The binder covers a patch on a Helicoverpa galectin formed by the target's C-terminal strand and a looping stretch near its N-terminus. It is a nanobody (VHH), with three variable loops called CDR1, CDR2 and CDR3. Every structure and binding outcome here is computed, not measured.

Target sequence: MAAIDNTMKLLIKFPDGVYNGIKITVKGNIPSNAVRFAINLLCGSSTIEPEDIAFHLCPRFKEGRVVRNSRSHKEFKDEESAGGNPLSPGSSVEIEIECTDSAFKVKLNGSSFCEFKHRLPFDRITHLDVDGDLKLSHISF

Starting nanobody: QVQLVESGGGLVQAGGSLRLSCAASGFTFPILIMAWYRQAPGKEREWVAAIFVGNGSTKYADSVKGRFTISRDNAKNTVYLQMNSLKPEDTAVYYCYVVSQFQYWGQGTQVTVSA

Structure prediction before any mutation:
Amino acid sequence: MAAIDNTMKLLIKFPDGVYNGIKITVKGNIPSNAVRFAINLLCGSSTIEPEDIAFHLCPRFKEGRVVRNSRSHKEFKDEESAGGNPLSPGSSVEIEIECTDSAFKVKLNGSSFCEFKHRLPFDRITHLDVDGDLKLSHISF
Amino acid sequence: QVQLVESGGGLVQAGGSLRLSCAASGFTFPILIMAWYRQAPGKEREWVAAIFVGNGSTKYADSVKGRFTISRDNAKNTVYLQMNSLKPEDTAVYYCYVVSQFQYWGQGTQVTVSA
């Protein structure tokens, strides 16, 4: 049995969709050689065509920042990247994304990190995607 | 080699009960989610119930809340679906679904509920 391929895309349906008050928890271990990973809240399940992304959360370790963005009509839009990157390669991580009526609120390892005002309706979100350099150990919502 | 083995399906009268089992083996990566889906003839596969392995929390589709219970035996790596107060509308092939390194599906087990 081969180890998890860090480039393998994990795509998980939200069976009740995304609603005001849902909390998405992702835990894992960041490899010591990690470059980046992403959590995407997708408006669809295509693995071939770029789906709209209501919320893209992407820690980038070599850049020292956590990128937040959306994708619509196959284009990423305006990046938000303030606040640096409190995560480190070789460490464990717990990420909580809470959907409110106005924004996604993000906690990293229990500490409030950012808010991302909705650009797309959150009721369009159908799938959770986790991609890149993160060895998953827990997902709940 | 990953295997998902479902059992416990069959024919039952409305109001009756069945317990489905899915024995998971061959996983070398953490199991993150175990769930049941079902598919009635001519319909799309629909989610029924899920258990999040890391914290033990459960979620149910509205159509089965209060009648079905998902549970897990950590020692046997087996997920169960206790189905009570069965209705003809519950007739379907029930599929075990596991999220780990990838998404894995069982072969399905038929549940038929007669009026």
């Amino acid at each position: 049995m081969a180890a998890i391929d860090n480039t393998m895309k994990l795509l998980i349906k939200f069976p009740d969709g995304v609603y005001n008050g849902i909390k998405i928890t992702v835990k894992g271990n960041i490899p010591s050689n990690a470059v980046r990973f992403a959590i995407n809240l997708l408006c669809g399940s295509s693995t071939i065509e770029p789906e709209d992304i209501a919320f893209h959360l992407c820690p980038r370790f070599k850049e020292g920042r956590v990128v937040r963005n959306s994708r619509s009509h196959k284009e990423f839009k305006d990046e938000e990247s303030a606040g640096g990157n409190p995560l480190s390669p070789g460490s464990s991580v717990e990420i909580e994304i809470e959907c409110t009526d106005s924004a996604f609120k993000v906690k990293l390892n229990g500490s409030s990190f950012c808010e991302f005002k909705h650009r797309l309706p959150f009721d369009r979100i159908t799938h959770l995607d986790v991609d890149g350099d993160l060895k998953l150990s827990h997902i709940s919502f | 080699q990953v295997q998902l083995v479902e059992s416990g399906g069959g024919l039952v009268q409305a109001g009756g009960s069945l317990r489905l089992s899915c024995a998971a083996s061959g996983f070398t990566f953490p199991i993150l989610i175990m769930a049941w889906y079902r598919q009635a003839p001519g319909k799309e596969r629909e989610w029924v119930a899920a258990i999040f392995v890391g914290n033990g929390s459960t979620k149910y589709a509205d159509s089965v809340k209060g009648r079905f219970t998902i549970s897990r035996d950590n020692a046997k790596n087996t997920v169960y679906l206790q189905m009570n107060s069965l209705k003809p509308e519950d007739t379907a092939v029930y599929y075990c679904y596991v999220v780990s390194q990838f998404q894995y599906w069982g072969q399905g087990t038929q549940v038929t509920v007669s009026a």

Numbering runs sequentially along each chain rather than by an antibody scheme. All mutations are in the binder, as are all residues not marked as the target's. The starting nanobody begins as the current lead.

Q: P30 grazes target L136, I33 rests against target I12, S100 brushes target L10, and F102 lies on target M8. What do P30G, I33L, S100L and F102Y do together?

A: They are expected to hurt badly. No reliable binding pose emerges, so the damage cannot be traced to any one mutation.

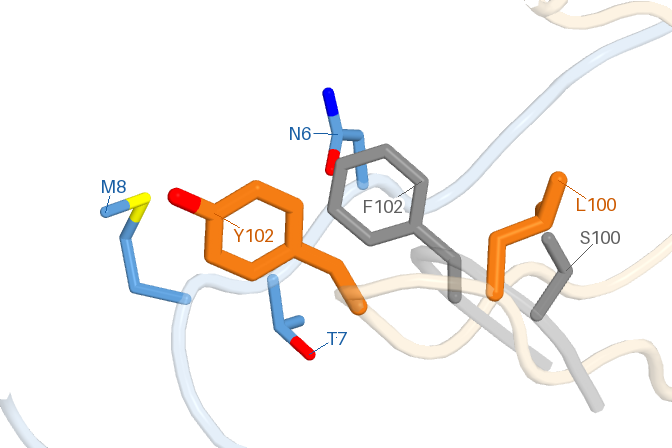
F102Y and S100L near target N6, T7 and M8, with old side chains gray, new ones orange and target residues blue. In every panel, a dashed line is a polar contact in that particular model; some don't hold up in repeat predictions, and the text doesn't count them.

Q: F29 in CDR1 has no steady contact, while N55 in CDR2 leans on target H138. How do F29E and N55K fare?

A: The pair is expected to help, and this variant becomes the current lead. E29 forms a salt bridge with target K135, and K55 meets target S140. The pose shifts: K59 pairs with target D16, and Q101 hydrogen-bonds to the backbone of target L134 and L136. These polar gains may outweigh the losses, which include backbone bonds from K59 to target F141 and from Q103 to target L11.

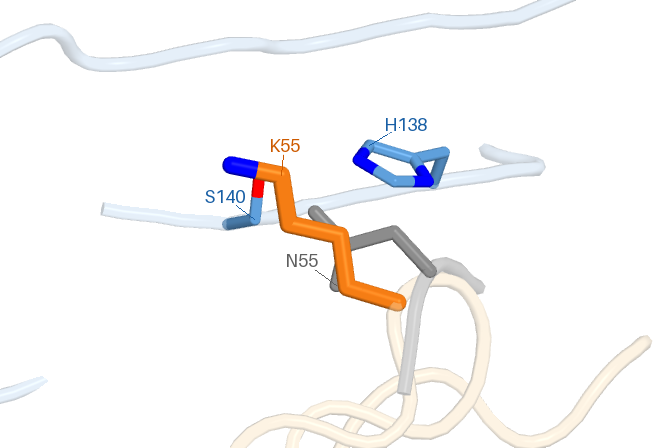
N55K beside target H138 and S140.

Q: Q101 in CDR3 now bonds to the backbone of target L134 and L136 and lies against target K135. What about Q101W?

A: It is expected to hurt severely, leaving no dependable pose. Tryptophan's bulky ring probably cannot replace a slim amide that both donates and accepts hydrogen bonds.

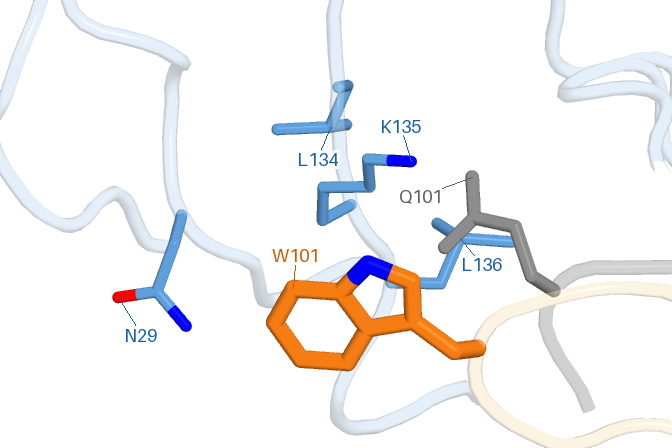
Q101W with target L134, K135 and L136.

Q: V99 in CDR3 nestles against target L10 and I12. What follows from V99L?

A: Though chemically mild, this mutation is expected to hurt greatly. The binder can no longer be placed with confidence, suggesting that this hydrophobic spot lacks room for a longer side chain.

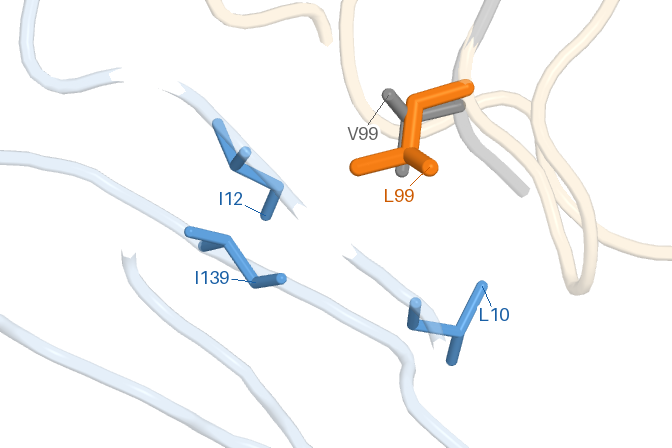
V99L among target L10, I12 and I139.

Q: L32 contacts target L136, S137 and I139, and F52 covers target S140 and F141. G54 skims target H138, and K55 touches target S140. What happens with L32A, F52Y, G54R and K55N?

A: The set is expected to hurt sharply, with no trustworthy pose. Trimming L32 may remove useful packing along the strand, but this variant does not isolate it.

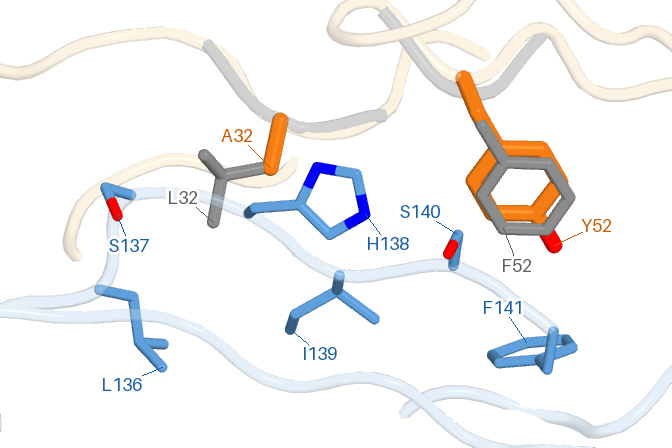
F52Y and L32A along target L136 to F141, with the variant laid onto the earlier design's pose.

Q: Y97 hydrogen-bonds to the backbone of target L11, and S100 just reaches target L136. How do Y97W and S100R turn out?

A: They are expected to hurt a great deal, and the pose becomes uncertain. Losing the tyrosine hydroxyl or adding bulk at either site could be responsible.

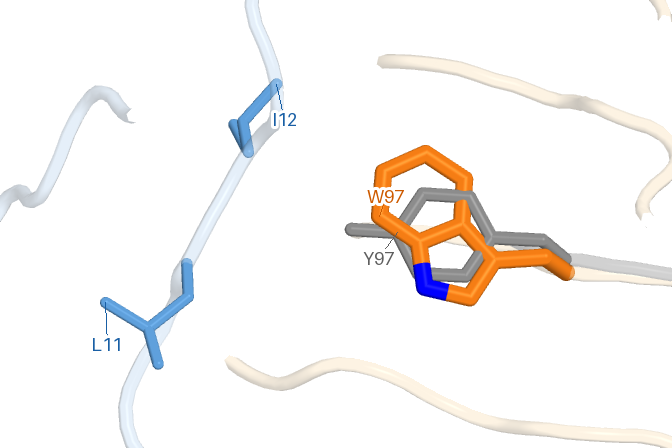
Y97W next to target L11 and I12.

Q: E29 pairs with target K135, K55 meets target S140, V99 touches target L10 and I12, and F102 grazes target N6, M8 and L10. What comes of the reversions E29F and K55N, combined with V99A and F102R?

A: This combination is expected to help. It becomes the current lead, differing from the start only by V99A and F102R. A99 still contacts target I12, while R102 brushes target T7, M8 and L10. F29 and N55 make only faint contact, so the salt bridge to target K135 appears dispensable. P30 now reaches target S137, W47 reaches target K13, and Q103 regains its bond to the backbone of target L11. Alanine may let CDR3 settle more comfortably, though no mutation can be credited alone.

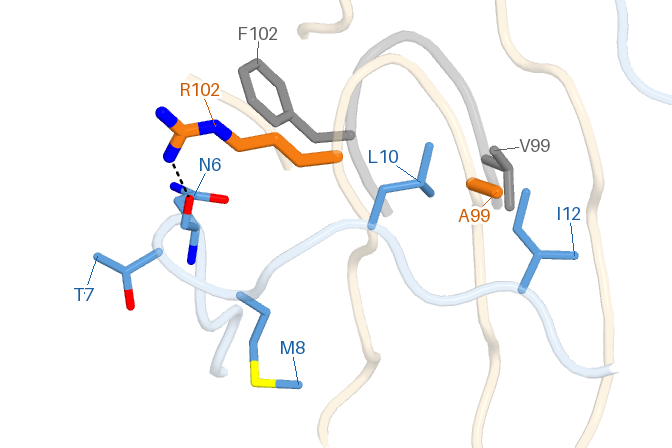
F102R and V99A facing target T7, M8, L10 and I12.

Q: Y97 still bonds to the backbone of target L11, and S100 lightly touches target L10 and L136. What about Y97L with S100N?

A: The pair is expected to hurt heavily, yielding no convincing pose. Leucine's side chain cannot hydrogen-bond. Both Y97 replacements remove the hydroxyl, a plausible shared cause, but each comes with a mutation at S100.

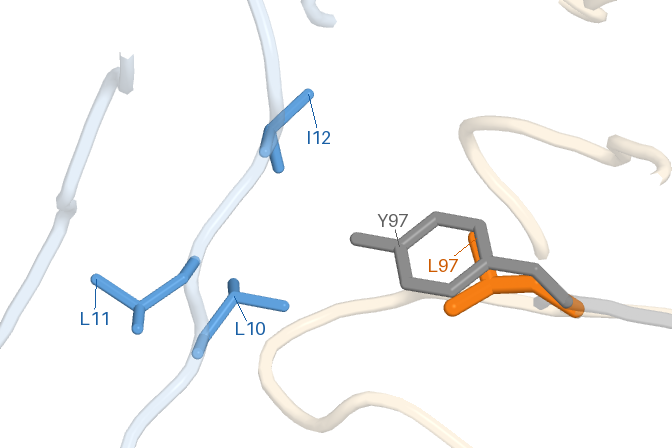
Y97L near target L10, L11 and I12.

Q: N55 skims target H138 and S140, and Q101 bonds to the backbone of target L134 and L136. What do N55K and Q101W do?

A: Together they are expected to hurt badly, and no pose is credible. Tryptophan is the likelier cause, since it is damaging alone, whereas K55 appears in an earlier lead.

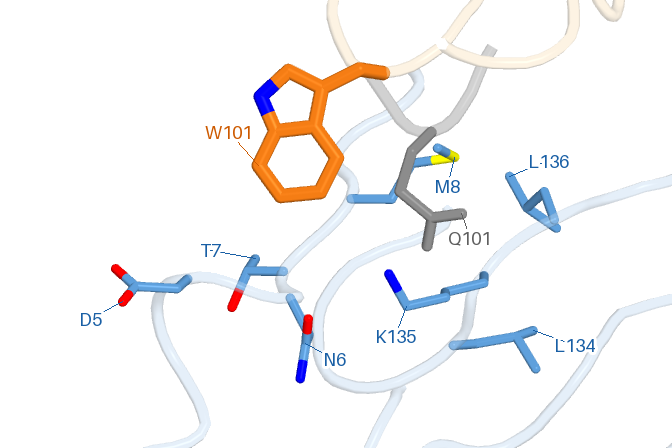
Q101W with target D5 to M8 and L134 to L136.

Q: F29 grazes target K135, A99 touches target I12, Q101 bonds to target L134 and L136, and R102 brushes target T7, M8 and L10. How does a variant with F29S, A99V, Q101G and R102Y fare?

A: These mutations are expected to hurt greatly. In a shifted pose, G101 keeps only a backbone-to-backbone bond with target L136, and Y102 lies against target K135. Despite new contacts elsewhere, P30, L32 and F52 lose touch with target S137, I139 and S140, respectively. Poorer coverage of the strand may explain the decline.

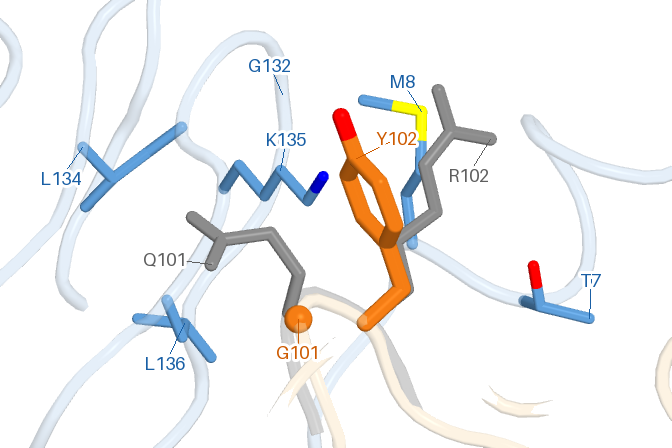
R102Y and Q101G near target M8 and L134 to L136, with the old binder laid onto the new pose.

Q: L32 in CDR1 spans target L136 to I139, and Y97 bonds to target L11. What results from L32S and Y97R?

A: They are expected to hurt severely. The binder adopts a different pose, with S32 bonding to target D101 and touching target F122, and R97 bonding to the backbone of target D123. The polar replacements seem unable to support the original site.

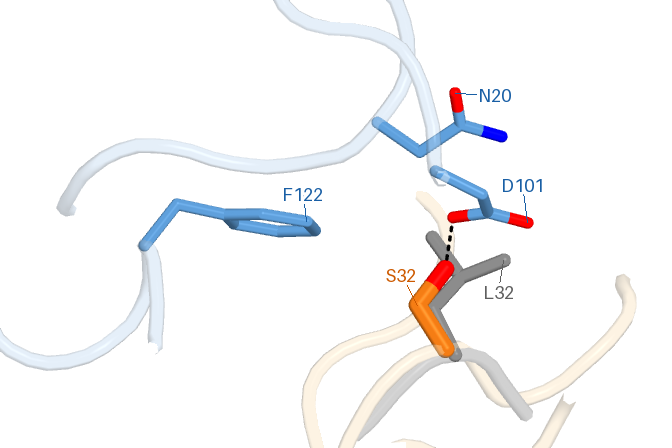
L32S near target N20, D101 and F122, with the old binder laid onto the new pose.

Q: A99 sits against target I12. What does A99K do?

A: Lysine is expected to hurt sharply, with no reliable placement. A long, charged side chain probably suits this hydrophobic spot poorly, consistent with the size limit suggested by leucine.

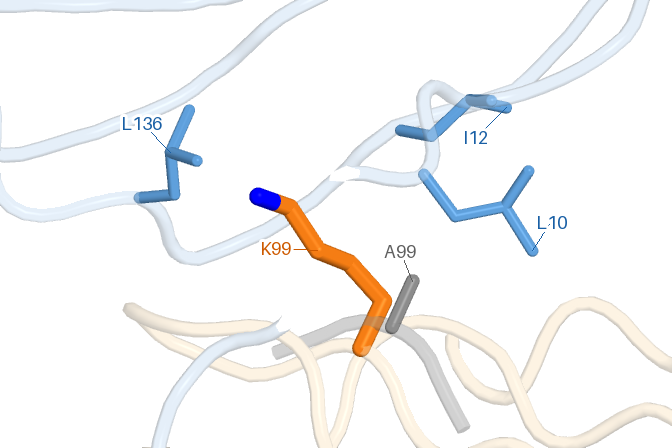
A99K among target L10, I12 and L136.

Q: L32 lies along target L136 to I139, while R102 skims target T7, M8 and L10. What about L32N with R102P?

A: This pairing is expected to hurt a great deal, leaving the pose unresolved. Asparagine may sacrifice hydrophobic packing, and proline may distort CDR3; their effects cannot be separated.

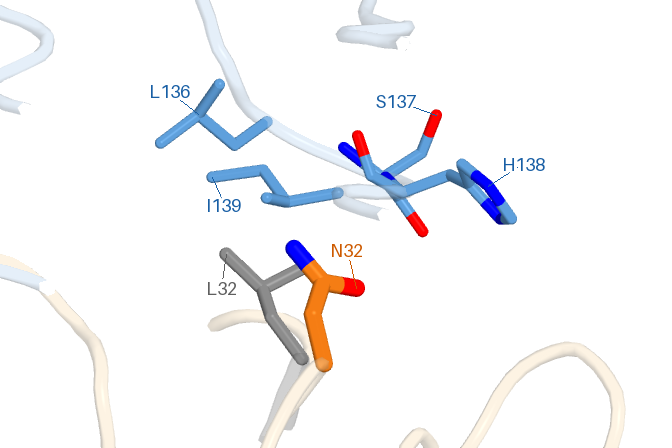
L32N along target L136 to I139, with the variant laid onto the earlier design's pose.

Q: F52 in CDR2 rests against target S140 and F141. How does F52E fare?

A: On its own, it is expected to hurt badly, and no dependable pose remains. A carboxylate is probably a poor substitute for an aromatic ring against the target's phenylalanine.

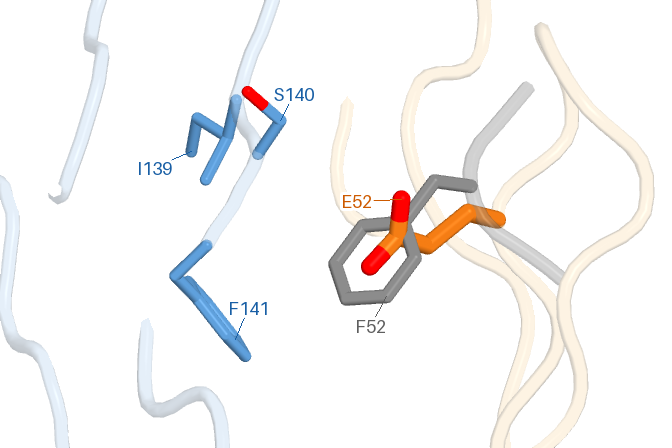
F52E beside target I139, S140 and F141.

Q: F29 makes only glancing contact with target K135. What follows from F29H?

A: Histidine is expected to help, and the variant becomes the current lead. H29 has no steady target contact, so the contacts do not explain the gain.

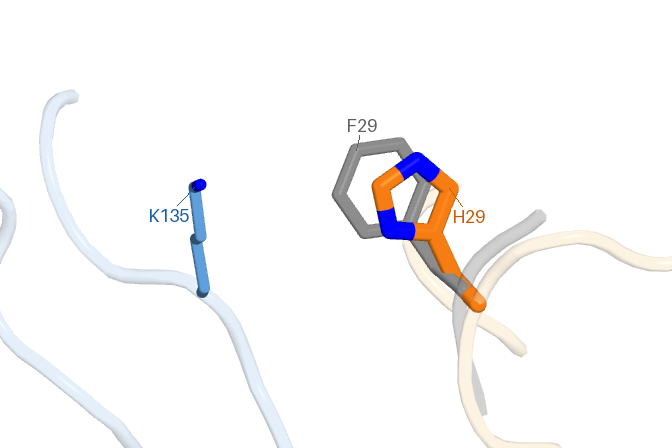
F29H with target K135.

Q: Q101 retains its bonds to the backbone of target L134 and L136. What does Q101W do with H29 in place?

A: Here too it is expected to hurt greatly. W101 loses those bonds and merely grazes target L10. Y97 also loses its bond to target L11, although W105 gains a backbone bond with target I4. This supports the idea that glutamine helps position CDR3.

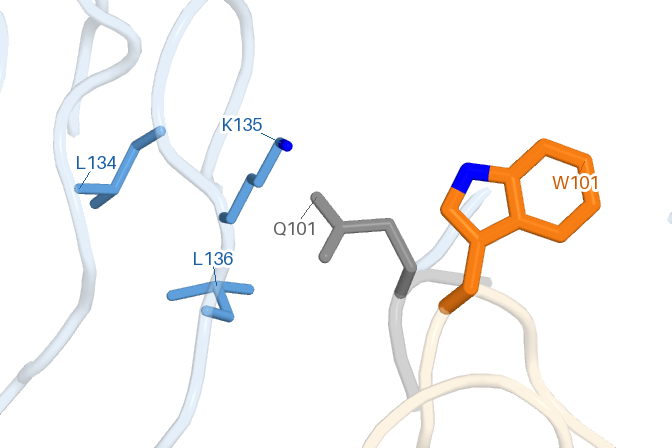
Q101W alongside target L134, K135 and L136.

The best design overall carries F29H, V99A and F102R. It is predicted to be far better than the start, with a confidently modelled interface in which R102 rests against target M8.

Final nanobody: QVQLVESGGGLVQAGGSLRLSCAASGFTHPILIMAWYRQAPGKEREWVAAIFVGNGSTKYADSVKGRFTISRDNAKNTVYLQMNSLKPEDTAVYYCYVASQRQYWGQGTQVTVSA

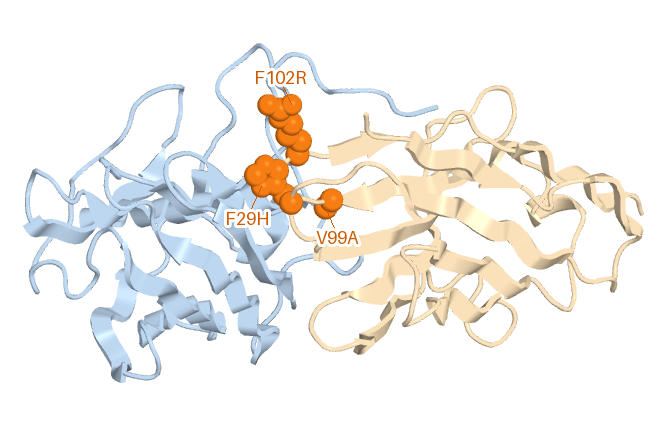
The whole final complex, with the target pale blue, the binder pale orange and side chains that differ from the start as orange spheres.

The predictions favor a binder that combines hydrophobic packing with hydrogen bonds to the target's backbone. Along the C-terminal strand, that means leucine at 32 over target L136 to I139, phenylalanine at 52 against target S140 and F141, and glutamine at 101 bonding to target L134 and L136. On the N-terminal stretch, they favor a small nonpolar residue at 99 joining I33 against target I12, with Y97 and Q103 bonding to target L11. K59 adds a salt bridge to target D16, though it is never mutated.

Positions 29, 55 and 102 appear more adaptable, with histidine preferred over phenylalanine at 29. The clearest things to avoid are tryptophan at 101, leucine or lysine at 99, and glutamate at 52. Replacing L32 or Y97 also looks unfavorable, although that evidence comes only from combined mutations.